# Substitutions at the interface of a nanobody and a CpXC domain-containing protein

The target was a CpXC domain-containing protein from Bacteroidia.

Target sequence: MRKLLCPQCKVPTLYVKNAQGERRSVYVTDDYRVVPRNEGESLEGFDLDTVYCMGCSWSGSPRRLVLR

Starting nanobody, numbered sequentially along the chain: QVQLVESGGGSVQAGGSLRLSCAASGRTSSIKYMAWFRQAPGKERENVAVIRIFSGKTYYAESVKGRFTISRDNAKNTVYLQMNSLKPEDTAVYYCAATVYYIADYTRPELYDYWGQGTQVTVSS

In silico complex, binder last:
Amino acid sequence: MRKLLCPQCKVPTLYVKNAQGERRSVYVTDDYRVVPRNEGESLEGFDLDTVYCMGCSWSGSPRRLVLR
Amino acid sequence: QVQLVESGGGSVQAGGSLRLSCAASGRTSSIKYMAWFRQAPGKERENVAVIRIFSGKTYYAESVKGRFTISRDNAKNTVYLQMNSLKPEDTAVYYCAATVYYIADYTRPELYDYWGQGTQVTVSS
């Protein structure tokens, strides 16, 4: 299973936010599943329509993530 | 396992309304999204509407926005598709779908684990 990458800096390390601004580290699979990086963590309450790059300032729709 | 059963399809004249229902049963507590897809003869299955079960957030295809409403009944594990201002182009088999995963591209049919058998909607001019 390959991870999708930030279109700007090409890292697979991303996070999502909830309404309180809490961050949850994720990766996105090449079939577009969103998976918590830390096993056992929940994505309930988190906005999955916007992802944030952990390696640079990019954020956007997961549909803009790239394979390479 | 999850089972999905659609109902409410039928024939209606253009400008009319129909309401589809999708009843989920089985291990429904793990469902993260439920969605409606449709497939007209000779066309690919396309997403119509999606609801994220616990938040209630909804998403719509541009071709149905403002005319269709997806909703849910928390007590019954049932989602609905209210279809207003129906057009002949809405004629299709409508499928209910569900997934137990958090997903980034909710319009992709391959991300949905469970599917109903479909219900026919026919809109005549």

All structures and effects on binding were predicted by computer rather than measured.

## CDR2 and CDR3 against the target's L43–D49 loop and R63

The first design made the substitution R52M in the binder's CDR2, and its predicted effect was strongly negative. R52 had hydrogen-bonded to the backbone of target L43 and F46 and rested against L48. Methionine, which cannot donate such bonds, made no lasting contact. Binder Y59 also lost its hold on target D49, and binder Y102 its hydrogen bond to target E44, suggesting that the arginine helped to position its neighbors. The starting nanobody remained the best design so far.

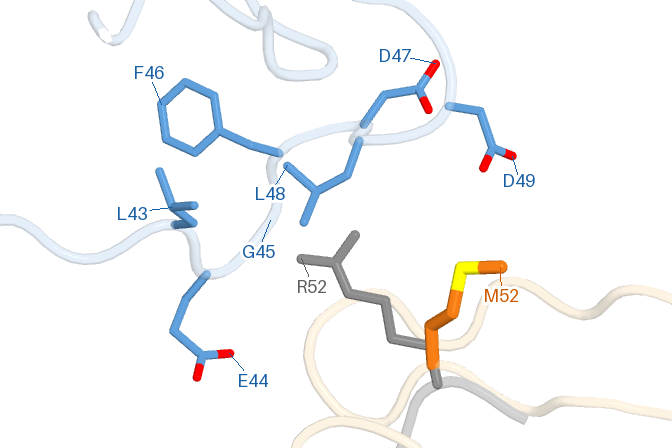
R52M beside target residues L43 to D49, with the old side chain gray, the new one orange and the target blue. The close-ups each come from a single predicted structure, whose polar contacts are dashed; only those that persist from model to model count as bonds in the text.

Y106Q, in CDR3, was computed to be favorable. The tyrosine had only grazed target D49 and R63, whereas glutamine formed a hydrogen bond to D49. Its flexible amide probably reached the carboxylate more easily than a hydroxyl fixed on a rigid ring. This became the best design so far, the parent and point of comparison for later designs until one improved on it.

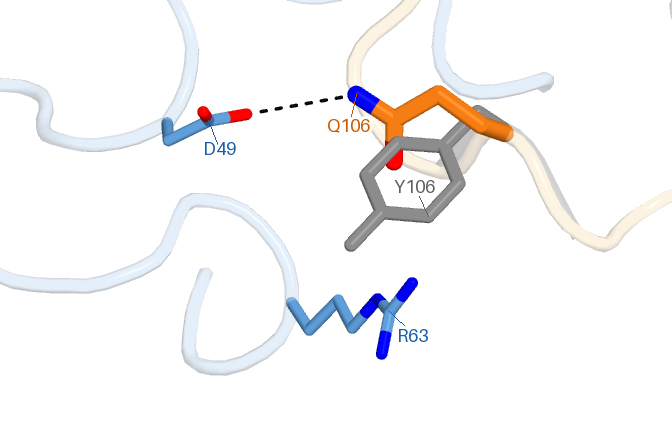
Y106Q with target D49 and R63.

Three CDR3 substitutions, I103F, D105Y and R108F, together had a strongly negative predicted effect. Binder D105 had formed a salt bridge with target R63, both D105 and R108 had lain against target Y32, and I103 had made only glancing contacts. The variant could not be placed reliably on the target. Lost charge pairing and added aromatic bulk were both plausible causes.

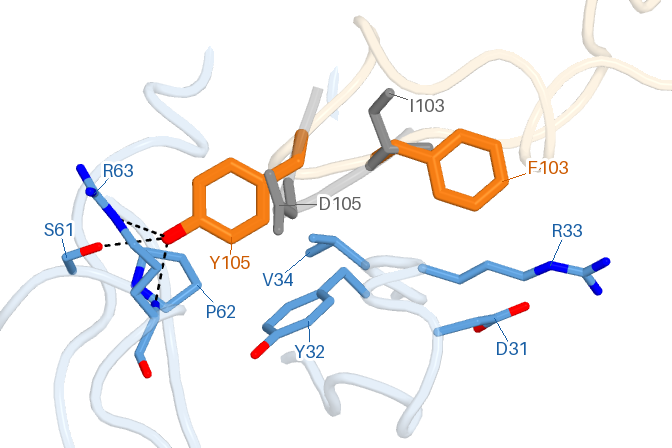
I103F and D105Y near target D31 to V34 and S61 to R63.

In CDR2, R52V was computed to be highly unfavorable. The short, nonpolar valine kept neither the arginine's hydrogen bonds to the backbone of target L43 and F46 nor its contact with L48. Binder Y102 gained interactions with target V34, S42 and L43, but these evidently did not compensate. As with methionine, a hydrophobic side chain seemed a poor replacement for a long hydrogen-bond donor.

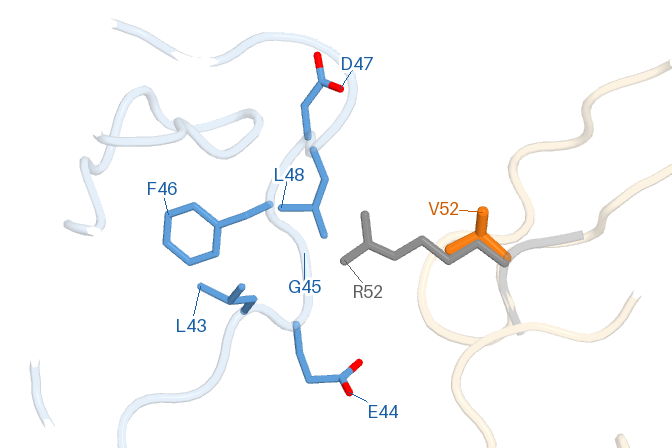
R52V alongside target residues L43 to L48.

## CDR3 around target Y32

The CDR3 substitution R108K was computed to be roughly neutral, and it was not carried forward. Lysine leaned on target Y32 just as arginine had. Both offer an aromatic ring a long aliphatic stem and a positive tip, so this contact apparently did not depend on arginine's guanidinium group.

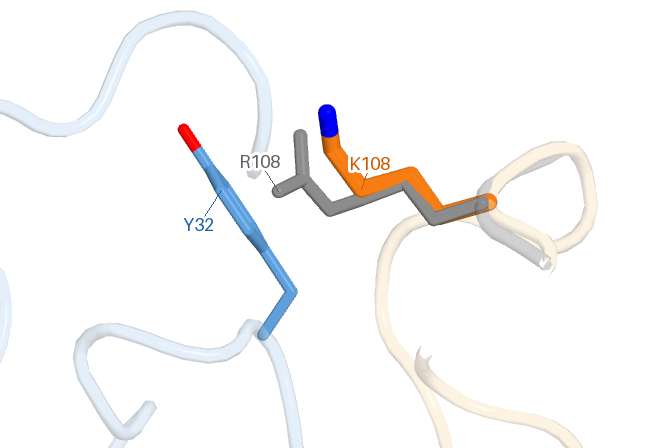
R108K next to target Y32.

For I103V with L111Y, also in CDR3, the predicted effect was large and negative. Valine remained only lightly in touch with the target, while Y111 kept the leucine's contact with target Y32 but lost that with D31. Binder R52, Y59 and D105 ceased to pack against target L48, D49 and Y32, respectively, although binder S55 gained a backbone hydrogen bond to target E44. These scattered changes suggested a shift in the overall fit, which either substitution could have caused.

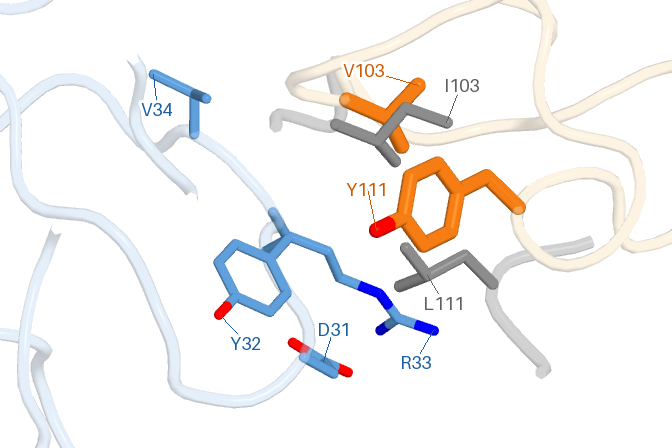
L111Y and I103V with target D31, Y32, R33 and V34.

## The acidic loop and the neighboring strand

The CDR2 pair K57Y and Y59H was computed to be unfavorable. Both original residues had engaged target D49, K57 through a salt bridge and Y59 through a hydrogen bond and close packing. Neither replacement held a stable contact, probably because tyrosine lacked the lysine's charge and histidine lacked the tyrosine's reach. Elsewhere, binder S55 gained a backbone hydrogen bond to target E44, and binder D105 lost packing against target Y32 and R63.

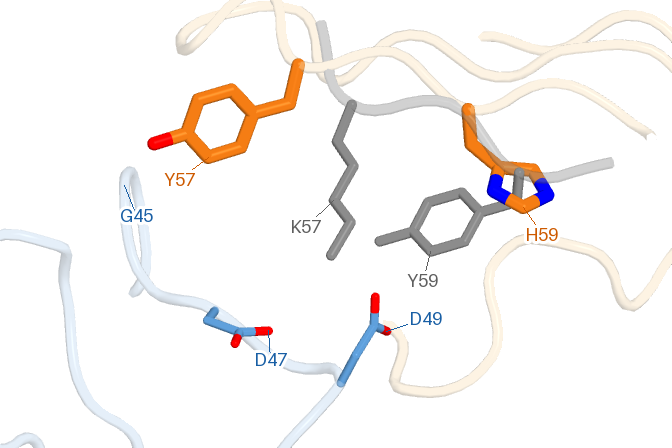
K57Y and Y59H near target G45, D47 and D49.

Combining F54L in CDR2 with Y102Q in CDR3 gave a strongly negative predicted effect. Binder F54 had rested on target E44. Binder Y102 had paired its backbone with that of target V34, nestled against L43, E44 and L48, and hydrogen-bonded to E44. With both rings gone, no dependable binding arrangement emerged. The smaller side chains may have covered the target loop too poorly, but their separate effects were unknown.

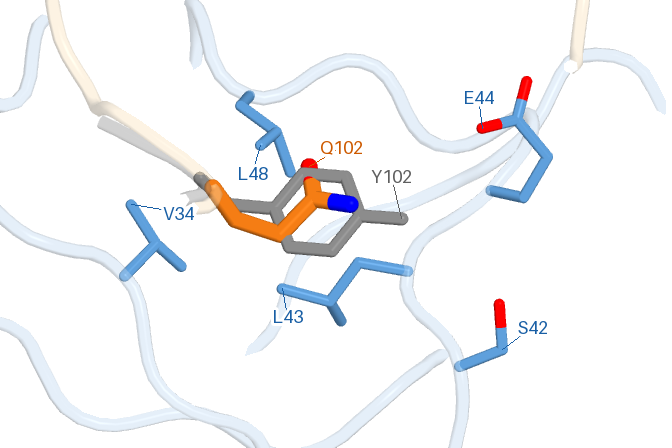
Y102Q among target V34, S42, L43, E44 and L48.

A design with three new serines, R52S in CDR2 and D105S and T107S in CDR3, was computed to be highly unfavorable. S52 lost the arginine's grip on the target loop, and S105 stayed against target Y32 but gave up the salt bridge to R63. Position 107 still only brushed target R63. Binder Y102 traded its contacts with target E44 for new ones with V34 and L43, among other adjustments. The removal of two charged anchors was the likeliest explanation.

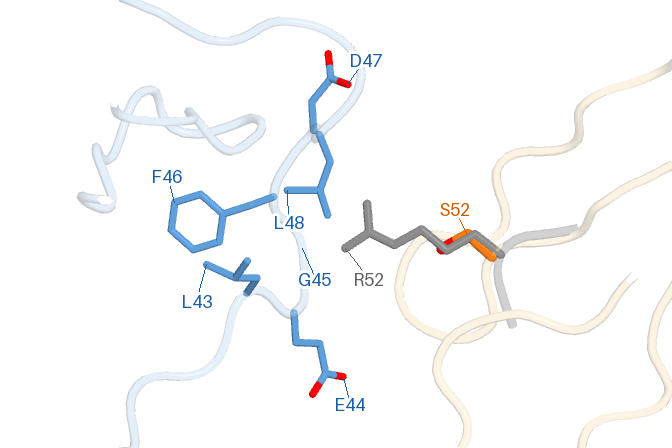
R52S beside the target loop from L43 to L48.

F54Y in CDR2 and Y101Q in CDR3 together had a positive predicted effect, and both joined Y106Q in the best design so far. Y54 preserved the aromatic contact with target E44. Q101 still lay against target R33 and added a hydrogen bond to it, an interaction well suited to an amide oxygen facing arginine. That bond may have contributed, although neither substitution was tested alone.

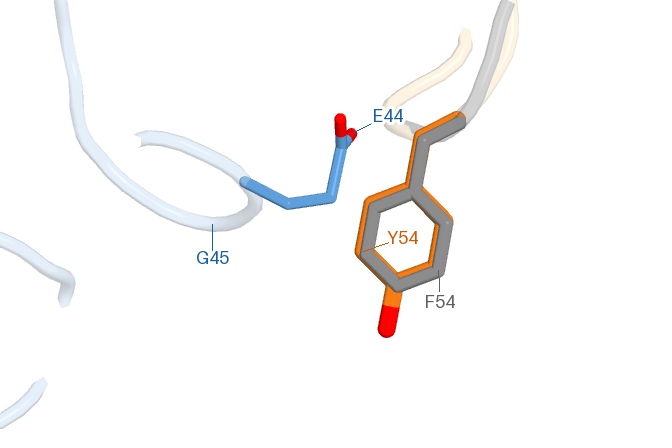
F54Y with target E44 and G45.

The combination of Y59S in CDR2 with I103V and D105E in CDR3 was computed to be strongly unfavorable. Serine lost the tyrosine's hydrogen bond and packing with target D49. E105 retained the salt bridge to target R63 but packed against that residue instead of Y32, and V103 remained marginal. Binder R52 also lost packing against target L48, as did binder L111 against target Y32 and R33. Preserving the salt bridge was therefore not enough to protect this design.

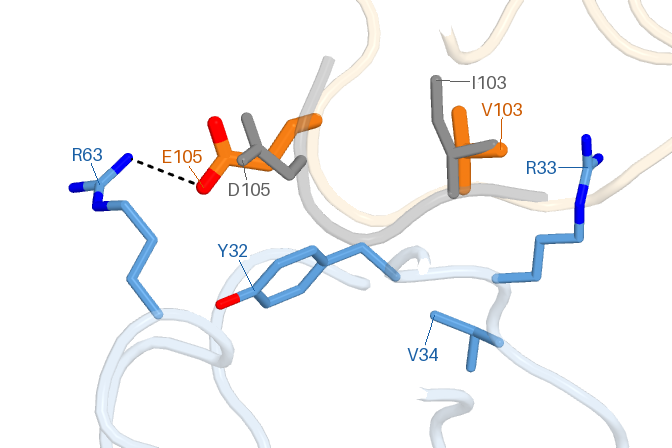
D105E and I103V near target Y32, R33, V34 and R63.

K32R in the binder's CDR1, together with Y102G and R108T in CDR3, had a large negative predicted effect. Binder K32 had scarcely reached target E44, and binder R108 had rested on target Y32, whereas Y102 had spanned the target's strand and loop. The variant's position on the target was uncertain. Glycine removes the side chain and loosens the backbone, making Y102G a reasonable but unproven suspect.

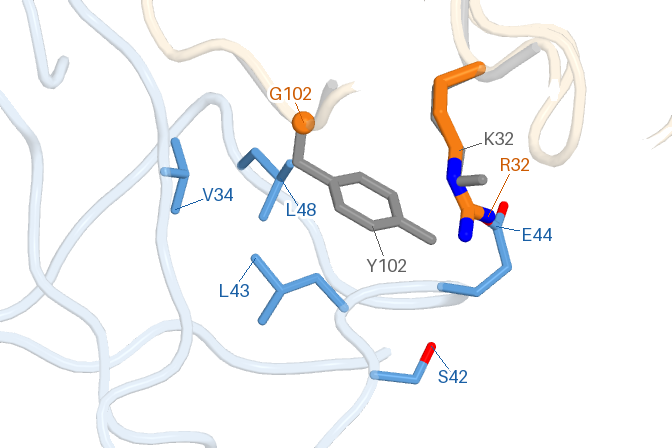
Y102G and K32R, laid onto the earlier design's pose, with target V34, S42, L43, E44 and L48.

## The CDR loops around target Y32, R33 and R63

The CDR3 substitutions Q101I, T107S and E110K were computed to be favorable, and all three entered the best design so far. I101 kept the packing against target R33 without the glutamine's hydrogen bond. Binder positions 107 and 110 lost their faint contacts with target R63 and R33, respectively. Binder Q106 also lost its hydrogen bond to target D49, and binder L111 its packing against target R33. The contacts did not explain the gain, but they showed that a design could improve without either glutamine's hydrogen bond.

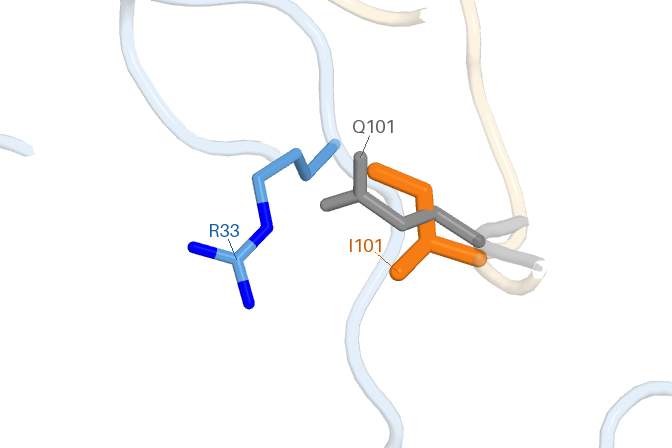
Q101I next to target R33.

Pairing Y33K in the binder's CDR1 with D105E in CDR3 produced a strongly negative predicted effect. Binder Y33 had only skimmed target L48, while D105 had contacted target Y32 and formed the salt bridge with R63. No trustworthy pose was obtained. Glutamate's extra length may have fitted poorly, or the tyrosine may have supported the binder's own loops.

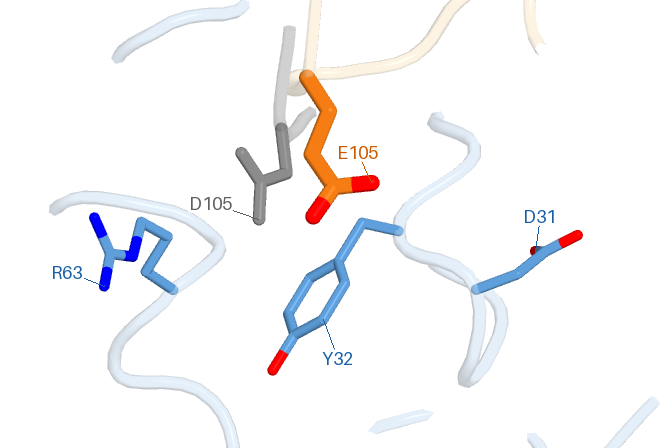
D105E with target D31, Y32 and R63.

## Contacts across the target's strand and loop

Y102Q with D105Y, both in CDR3, was computed to be highly unfavorable. Q102 kept the backbone pairing with target V34 and the contacts with L43 and L48, but lost all of the tyrosine's interactions with E44. Y105 lay against target Y32 and R63 without a salt bridge, and binder L111 slipped off Y32. A new salt bridge from binder K32 to target E44, and packing of binder Y54 against target G45, apparently did not offset these losses.

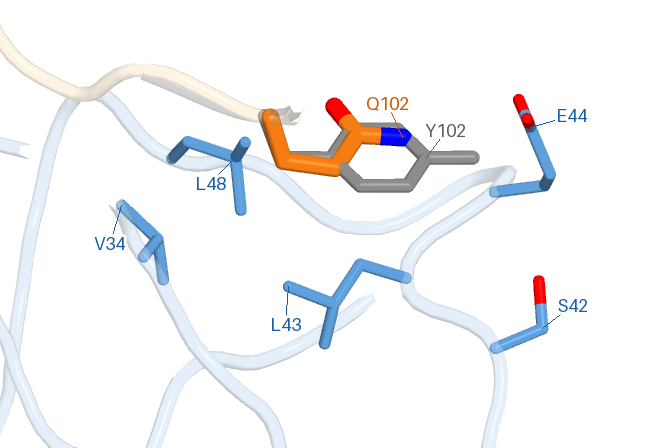
Y102Q shown with target V34, S42, L43, E44 and L48.

The predicted effect of R52T in CDR2 with Q106P in CDR3 was strongly negative. Threonine made none of the arginine's contacts with target L43, F46 and L48, and proline lost the glutamine's slight contact with target D49 and R63. Binder K57 gained a salt bridge to target D47, and binder Y102 rearranged its hydrogen bonds. The result matched the other replacements of R52, although proline could also have distorted CDR3.

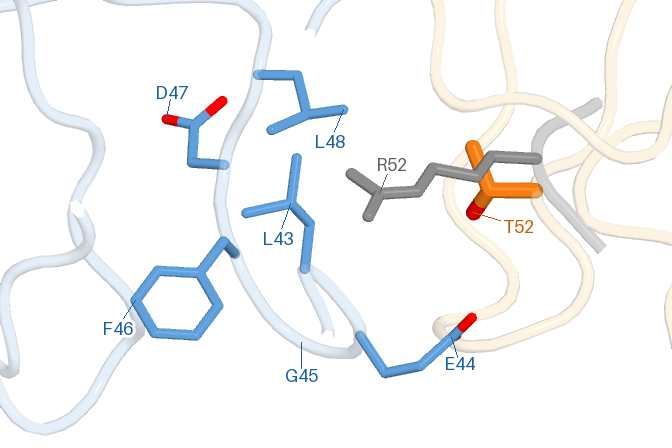
R52T near target residues L43 to L48.

The CDR3 design Y102L with D105I was computed to be very unfavorable. Leucine preserved the backbone bond to target V34 and the hydrophobic contacts with L43 and L48, but did not engage E44. Isoleucine touched target Y32 and R63 with no charge to offer the arginine. The surrounding contacts changed just as they had for Y102Q with D105Y. Hydrophobic packing thus seemed insufficient where the original residues had also supplied polar interactions.

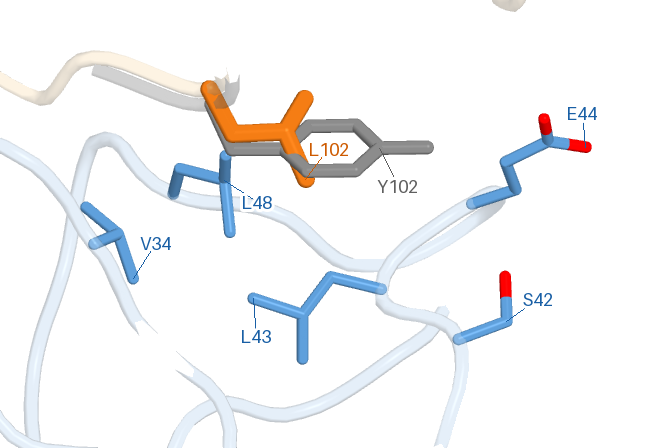
Y102L among target V34, S42, L43, E44 and L48.

Y102I and L111V, again in CDR3, had a large negative predicted effect. They replaced the ring that had lain against target L43, E44 and L48 and shortened the side chain that had met target Y32. The modelled complex was too uncertain to reveal new contacts. Both replacements branch close to the backbone and may have lacked the necessary reach.

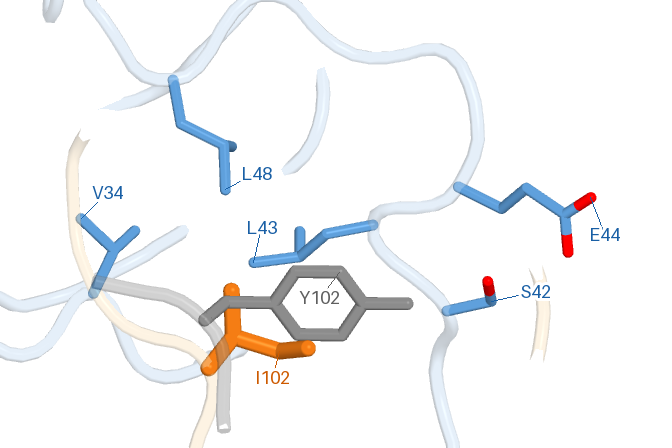
Y102I with target V34, S42 to E44, and L48.

Y33R in the binder's CDR1, combined with L111I in CDR3, was computed to be strongly unfavorable. Binder Y33 had made little contact with target L48, and L111 had sat against target Y32. The variant found no reliable placement, which these modest contacts did not readily explain. A new charge in place of the ring, or altered branching at position 111, might have disturbed the binder's loops.

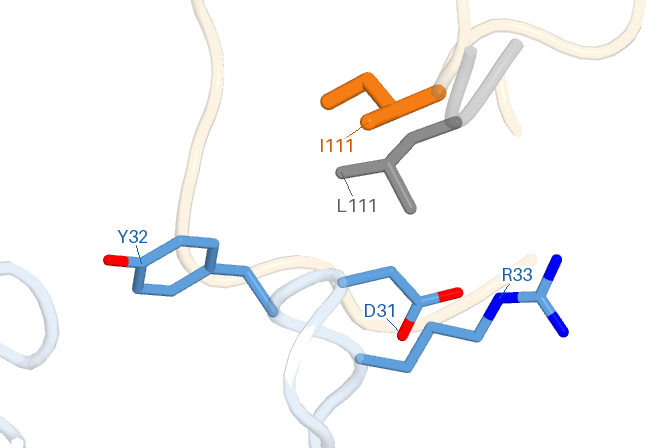
L111I beside target D31, Y32 and R33.

## The interface as a whole

The best design overall carried F54Y, Y101I, Y106Q, T107S and E110K, and its predicted binding was far more favorable than that of the starting nanobody. Its interface was modelled with confidence.

Final sequence: QVQLVESGGGSVQAGGSLRLSCAASGRTSSIKYMAWFRQAPGKERENVAVIRIYSGKTYYAESVKGRFTISRDNAKNTVYLQMNSLKPEDTAVYYCAATVIYIADQSRPKLYDYWGQGTQVTVSS

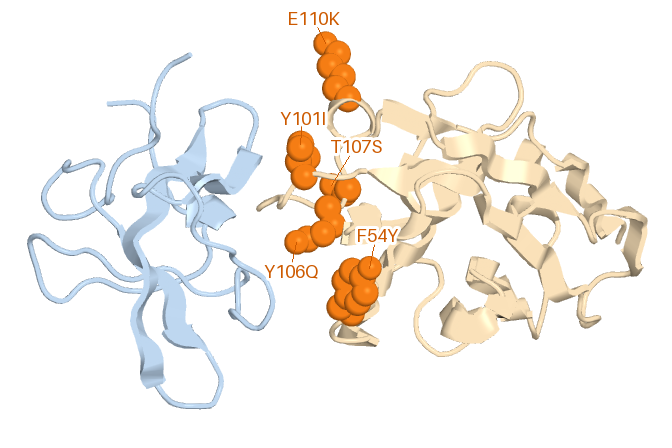
The final complex, with the target pale blue, the binder pale orange and the side chains that differ from the start as orange spheres.

The predictions favored a binder that held the target's L43–D49 loop with both polar bonds and packing. Arginine at binder position 52 bonded to the loop's backbone, while K57 and Y59 supplied a positive charge and a hydrogen-bond donor for target D49. Tyrosine at binder position 102 covered target L43 and L48 while bonding to E44, and an aromatic ring at position 54 also rested on E44. Along the target's strand, the backbones of binder Y102 and A104 paired with target V34 and Y32. Aspartate at binder position 105 matched target R63, and leucine at 111 and arginine or lysine at 108 lay against target Y32.

The predicted gains came from changes around these anchors, at binder positions 54, 101, 106, 107 and 110, with only Y106Q tested alone. The clearest change to avoid was replacing binder R52, which was strongly unfavorable even as a single substitution. Every design that altered binder Y33, Y59, Y102, I103, D105 or L111 was also computed to be unfavorable, though always with other substitutions present. The predictions therefore favored keeping these residues, even where their contacts looked slight or a replacement looked conservative.